The starting design is a nanobody that sits against a thioesterase domain-containing protein, its CDR loops following a strand of the target and reaching the helices beside it. All structures and binding outcomes here are computed predictions, not laboratory measurements.

Target sequence: MSVPGNLVSTITAPLRWGDMDAYGHANNTVYFRFFEEARIVWLADINIGMDGPTGPIIIKTSATFLKELKHPANLVITTFADKAGNTSLDTYHEIKDADSGQLYAEGYAKLVWFDHNTRSSCPLPDALRALATHA

Starting design: QGQLVESGGGLVQPGGSLRLSCADAGSGFELYRLGWYRQAPGKERELVARIGVSGYTTYADFVKGRFTISRDNAKSTLYLQMNSLKPEDTAMYYCAKSLTVGFFGTKTYWGQGTRVTVSA

Predicted starting complex, target first:
């Protein structure tokens, strides 16, 4: 039922009418947009900007769609961090209904820290590595 | 929401210590980013310390290791341990909880504050 890792961030977001596709439900790509927003907010909260010489790249991402989203809905998107290694980190997400607690989807992304100058992976920032030292 | 209640303020001599507490009577305490802010008379409210959902902490430069923020999710309580207090720490101290609304910004809920006075 629950995803792995430690809870590191929570955001809310409204499902917008324009997120619906022709079938009357949120398009599958919209879920990844919510995951991305949650991840960016988390990183900003721990003072990791996207404008430096190093930054995250996603090398794998996936989602499990458990229940269809339909406008209107208010969502809670939680982010979990797991298995922080020297250069990589697993992230997981849940999208739940803010009112009912209904789980709509689970998400996953593997992040690798990348040095844009050397064009290679590099060590995680200290703030992220601190999450890797154990539970 | 008006569900945050600070306590632990008071009068203390320079060099002394105080422990501030902030109890949240609301639900979902563990999901919020939390912080302590202060406001001296005639000055703008400024961040003292912040603690995220993960336990990640940020301190204002003026703290210089003297204060420690912590959270106890089981008790829905935020703490600020203040040591080596100076007269310039005199202010009203507010706790806050906040949650980002994606694409729109951050919603912050404030307590009513507790006064800290540092004087001989």
């Amino acid at each position: 039922m629950s995803v792995p890792g430690n809870l590191v961030s929570t955001i809310t977001a409204p499902l917008r009418w324009g997120d619906m596709d022709a079938y009357g439900h949120a398009n599958n790509t919209v879920y990844f947009r919510f995951f991305e927003e949650a991840r960016i907010v988390w990183l900003a909260d721990i003072n990791i900007g996207m404008d430096g010489p190093t930054g995250p790249i996603i090398i794998k991402t996936s989602a499990t769609f458990l229940k269809e989203l339909k406008h209107p809905a208010n969502l809670v998107i939680t982010t979990f961090a797991d298995k922080a290694g020297n250069t990589s980190l697993d992230t997981y997400h849940e999208i739940k209904d803010a009112d009912s607690g209904q789980l709509y989807a689970e998400g996953y992304a593997k992040l690798v820290w990348f040095d844009h100058n050397t064009r290679s992976s590099c060590p995680l920032p200290d703030a992220l590595r601190a999450l890797a030292t154990h539970a | 929401q008006g569900q945050l209640v600070e306590s632990g303020g008071g009068l203390v001599q320079p060099g002394g210590s105080l422990r501030l507490s902030c109890a949240d009577a609301g639900s979902g305490f563990e999901l919020y980013r939390l912080g302590w802010y202060r406001q001296a008379p005639g000055k703008e409210r400024e961040l003292v310390a912040r603690i995220g959902v993960s336990g990640y902490t940020t301190y204002a430069d003026f703290v210089k290791g003297r204060f420690t923020i912590s959270r106890d999710n089981a008790k829905s309580t935020l703490y600020l341990q203040m040591n080596s207090l100076k007269p310039e720490d005199t202010a009203m101290y507010y706790c806050a909880k906040s949650l980002t609304v994606g694409f729109f910004g951050t919603k912050t809920y404030w307590g009513q504050g507790t006064r800290v006075t540092v004087s001989a």

Numbering is sequential along each chain, with no antibody scheme. In CDR1, binder L31 rests on target T10, and binder R33 forms a salt bridge with target D45. In CDR2, V53 and S54 lie against target V8, while Y56 reaches target I46 and A127. In CDR3, L99 touches target T10 and T12, and T100 and G102 hydrogen-bond to target T12, backbone to backbone. Binder F103 meets target R16, F34 and E37, and binder F104 leans on target P14.

Each step mutates the incumbent, the best design so far.

Step 1 is S to M at position 54, and our calculations indicate that it disfavors complex formation. The small serine sits against target V8. The methionine variant has no reliable pose, so crowding by the longer side chain is only a guess. The starting design remains the incumbent.

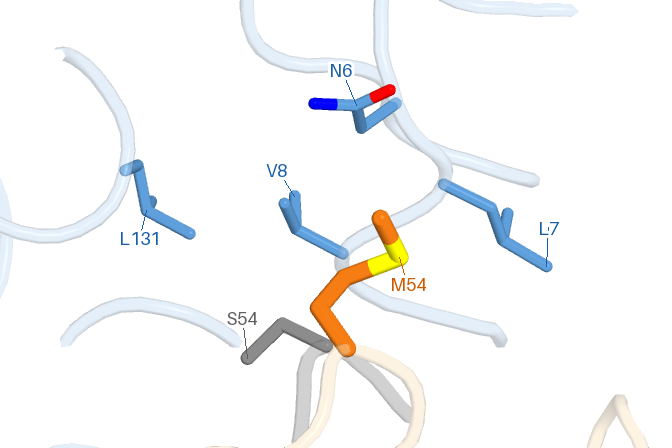
S to M at position 54, laid onto the earlier pose, with the old side chain gray, the new one orange and target L7, V8 and L131 blue. Dashes in these pictures mark polar contacts in a single prediction; the description keeps to bonds found in a majority of the models.

In step 2, the variant with G to M at position 102 gains a great deal of predicted affinity. Glycine offers only its backbone hydrogen bond to target T12. Methionine keeps that bond and lays a flexible, nonpolar side chain against target A13, F34 and E37, probably filling empty space between strand and helix. Binder F103 also picks up target P14. This variant becomes the incumbent.

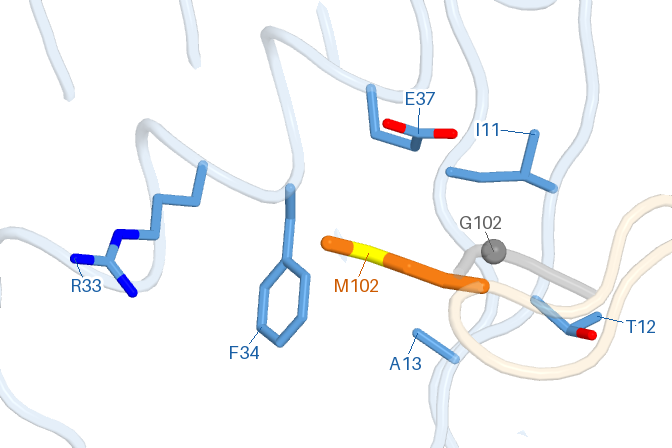
G to M at position 102, with target T12, A13, F34 and E37.

Step 3 brings us to Y to R at position 56, which is predicted to hurt binding badly. In the incumbent, the tyrosine lies on target I46 and A127 and hydrogen-bonds to target N47. The arginine variant cannot be placed with confidence, but a charged group plausibly suits that nonpolar patch less than a ring does. Y56 stays.

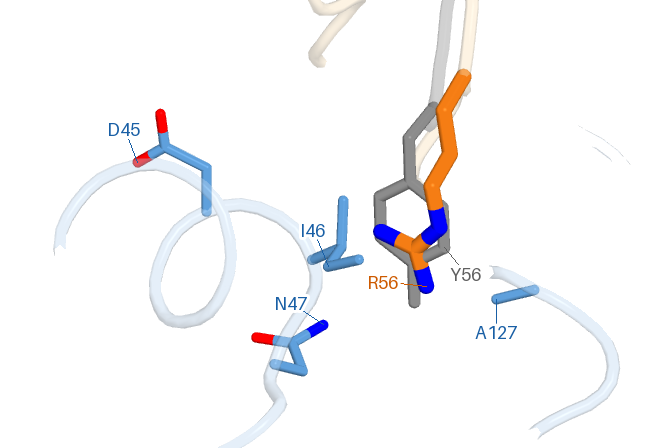
Y to R at position 56, with target I46, N47 and A127.

Step 4 tests L to V at position 31, and the computed verdict is detrimental. Leucine both touches target T10 and makes a backbone hydrogen bond to it. The shorter, beta-branched valine keeps the touch without the bond, a loss that may outweigh the contact binder L99 gains with target T12. L31 is retained.

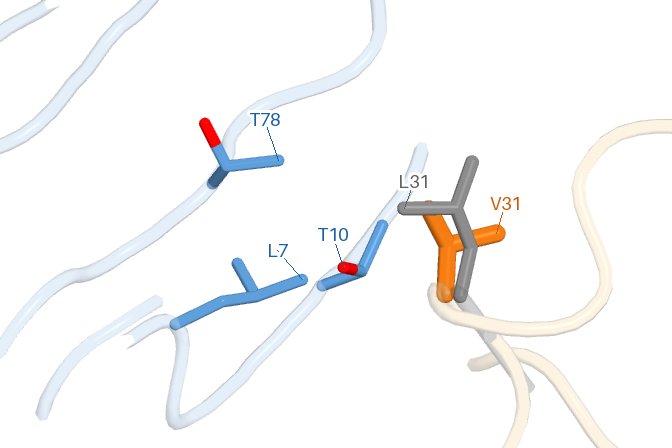
L to V at position 31, with target L7, T10 and T78.

For step 5, the calculations indicate that M to N at position 102 strongly disfavors the complex. No dependable pose emerges. Asparagine is shorter and more polar, and presumably cannot reproduce methionine's fit against target A13, F34 and E37. The incumbent stands.

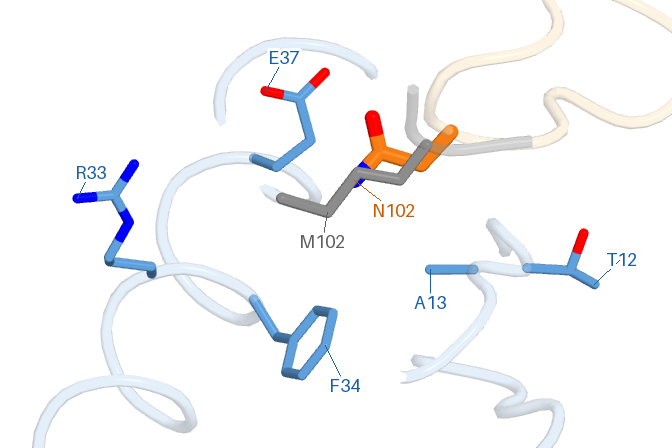
M to N at position 102, with target A13, F34 and E37.

The step 6 variant, M to D at position 102, loses much of its predicted affinity. Aspartate preserves the backbone bond to target T12 and still meets target A13 and E37, but no longer reaches F34. Its negative charge lands near that of target E37, where repulsion is likely, and binder R33 stops packing against target D45. M102 stays.

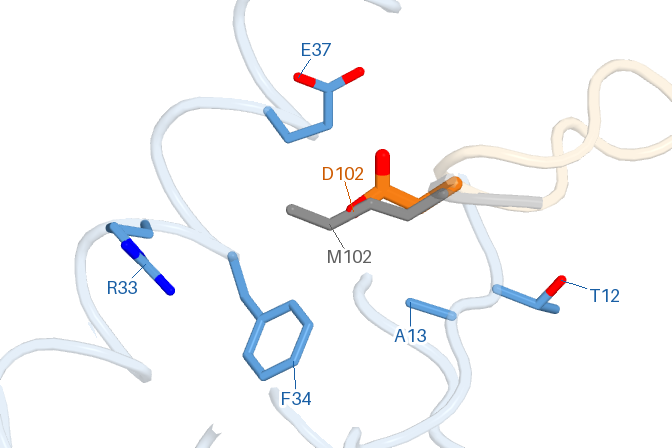
M to D at position 102, with target T12, A13, F34 and E37.

Step 7 pairs S to F at position 54 with F to L at position 103, and together they are expected to hurt binding severely. In the incumbent, S54 touches target V8 and L131, and F103 lies on target P14 and R16. Without a trustworthy pose for the variant, or either mutation alone, the effect of adding one ring cannot be separated from that of removing the other. Neither is kept.

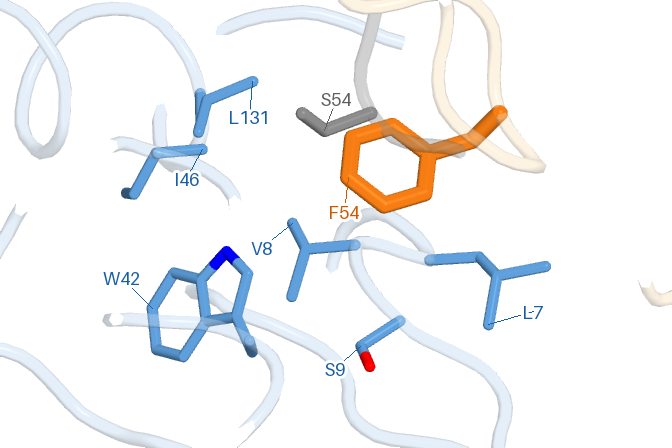
S to F at position 54, with target V8, W42, I46 and L131.

Step 8 tries R to H at position 33, and the modelled verdict is strongly detrimental. Histidine still touches target D45 but, being shorter and mostly uncharged, forms no salt bridge. Elsewhere, binder L31 loses its hydrogen bond to target T10, and binder V53 and Y56 let go of target S9 and A127, respectively. The bridge may therefore help seat both CDR1 and CDR2. The arginine stays.

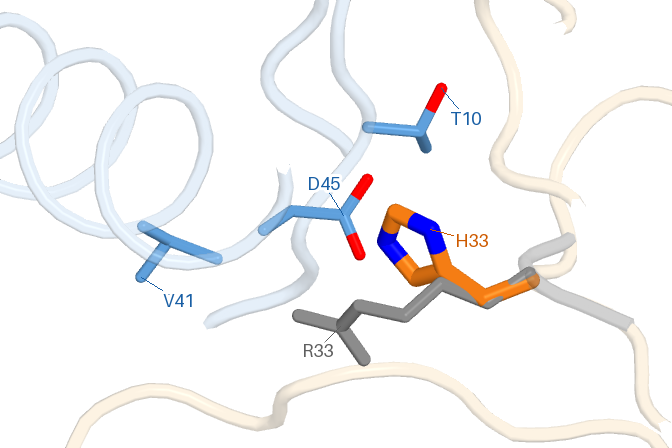
R to H at position 33, with target T10, V41 and D45.

In step 9, our calculations indicate that F to Y at position 103 favors complex formation. Either ring rests on target P14 and R16, and the added hydroxyl shows no new hydrogen bond, so the contacts do not explain the gain. Y103 joins M102 in the incumbent.

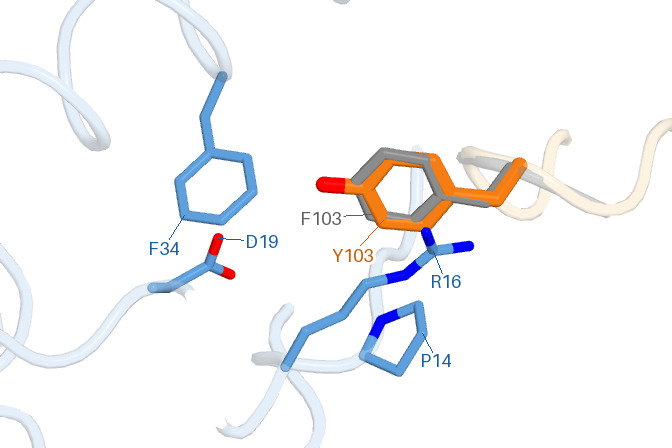
F to Y at position 103, with target P14, R16, D19 and F34.

With S to W at position 54, the step 10 variant suffers a large loss of predicted affinity. Tryptophan meets target V8 and L131 as serine does. However, binder L31 and T100 each lose a backbone hydrogen bond, to target T10 and T12 respectively, and binder V53 leaves target S9. The bulky ring seems to nudge the binder away from the strand. S54 is retained.

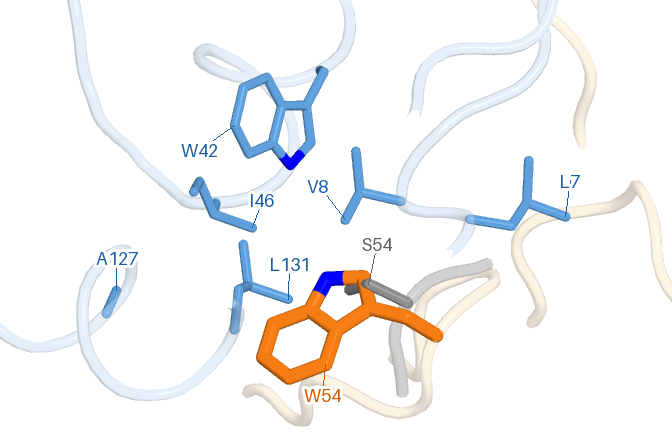
S to W at position 54, with target V8, W42, I46 and L131.

Step 11 combines R to H at position 33 with M to L at position 102, which greatly hurts modelled binding. Leucine keeps all of methionine's partners. Histidine trades the salt bridge to target D45 for a hydrogen bond, and binder Y56 loses target A127. Given step 8, the histidine could account for the drop, while leucine's own effect is unresolved. Both mutations are dropped.

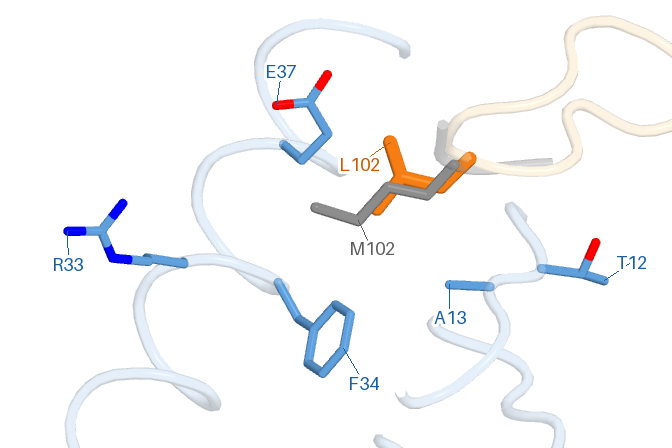
M to L at position 102, with target A13, F34 and E37.

Step 12 makes G to A at position 52 and L to I at position 99, and the computed verdict is beneficial. Glycine has no consistent partner, whereas alanine just grazes target D45. The incumbent's leucine touches only target T10, while isoleucine spans T10 and T12, perhaps because it branches nearer the backbone. Either mutation could be responsible, and both pass into the incumbent.

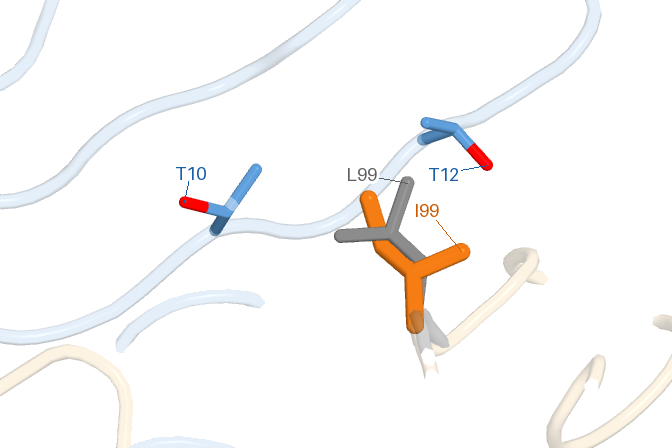
L to I at position 99, with target T10 and T12.

At step 13, the calculations show V to N at position 53 disfavoring the complex. Valine covers target L7, V8 and S9. Asparagine keeps S9 and adds a hydrogen bond to target T10, which apparently does not repay the lost nonpolar contact with L7 and V8. V53 stays.

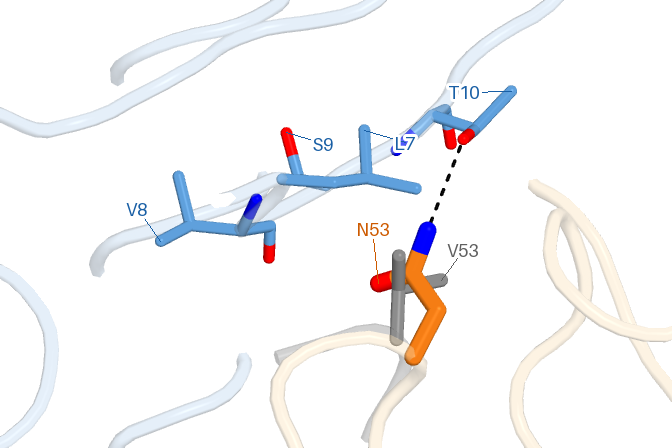
V to N at position 53, with target L7, V8, S9 and T10.

The step 14 variant, V to L at position 53, loses predicted affinity. Leucine covers the same target residues as valine, but binder L31 gives up its backbone bond to target T10. Taken with step 13, this suggests that size and shape matter here as well as nonpolar character. The incumbent is unchanged.

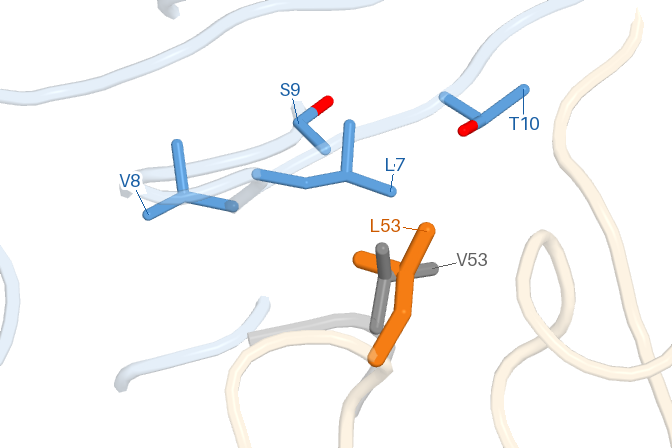
V to L at position 53, with target L7, V8, S9 and T10.

Step 15 takes S to T at position 54 together with I to A at position 99, and predicted binding falls sharply. Threonine retains target V8 and L131, while alanine falls short of target T10 and T12. Binder Y56 exchanges target A127 for N47, binder V53 loses target S9, and binder L31 loses its bond to target T10. Thinner packing at 99, crowding at 54, or both may be the cause. Neither mutation is kept.

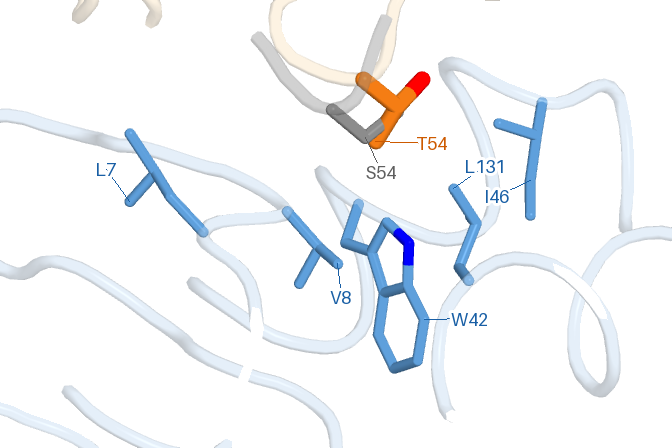
S to T at position 54, with target V8, I46 and L131.

Step 16 tests Y to I at position 56 with T to E at position 100, and the predicted verdict is detrimental. Isoleucine holds target I46 but swaps A127 for L131. Glutamate keeps threonine's backbone bonding to target T12 and its contact with target I11 and V41, though it brings a charge to those nonpolar neighbors. Binder R33 also packs less against target D45. Neither mutation can be singled out, and the incumbent stands.

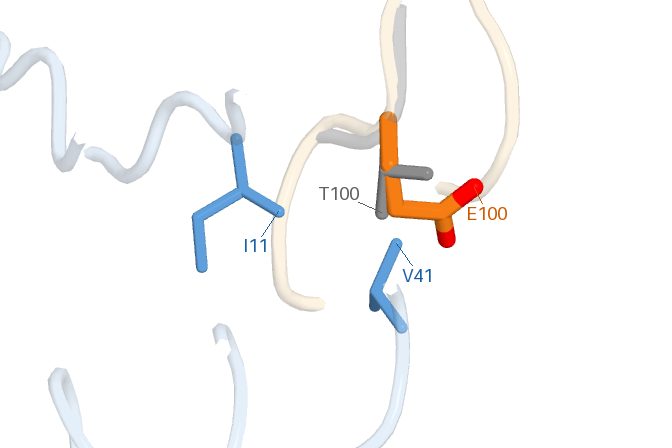
T to E at position 100, with target I11 and V41.

The best design of the series carries A52, I99, M102 and Y103. It ranks far above the start in predicted binding, and its interface is modelled with confidence.

Final design: QGQLVESGGGLVQPGGSLRLSCADAGSGFELYRLGWYRQAPGKERELVARIAVSGYTTYADFVKGRFTISRDNAKSTLYLQMNSLKPEDTAMYYCAKSITVMYFGTKTYWGQGTRVTVSA

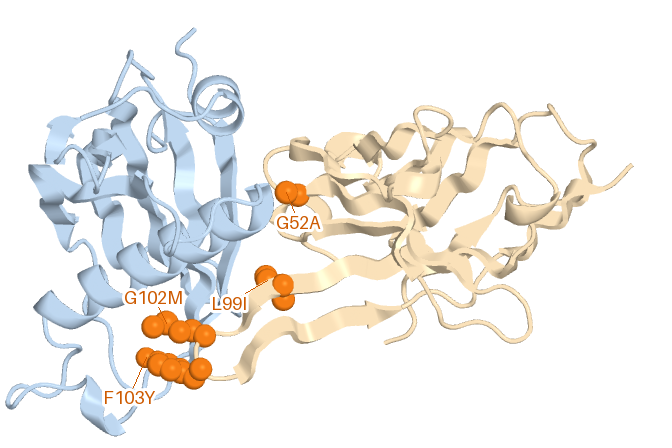
The final complex, with the target pale blue, the binder pale orange and the side chains that differ from the start as orange spheres.

The predictions favor a binder that follows the target closely from L7 to P14, with backbone hydrogen bonds from binder L31 to target T10 and from binder T100 and M102 to target T12. The clearest preference is for a long nonpolar side chain, methionine, at position 102, against target A13, F34 and E37. They also favor arginine at 33 to pair with target D45, tyrosine at 56 over target I46 and A127, and tyrosine at 103 on target P14 and R16. Along the strand, the preferred set is leucine at 31, compact valine at 53 and small serine at 54, while isoleucine at 99 and alanine at 52 are supported only as a pair. The same predictions argue against bulk at 54, a polar or larger residue at 53, valine at 31, histidine at 33, arginine at 56, and a short polar or acidic side chain at 102 beside target E37.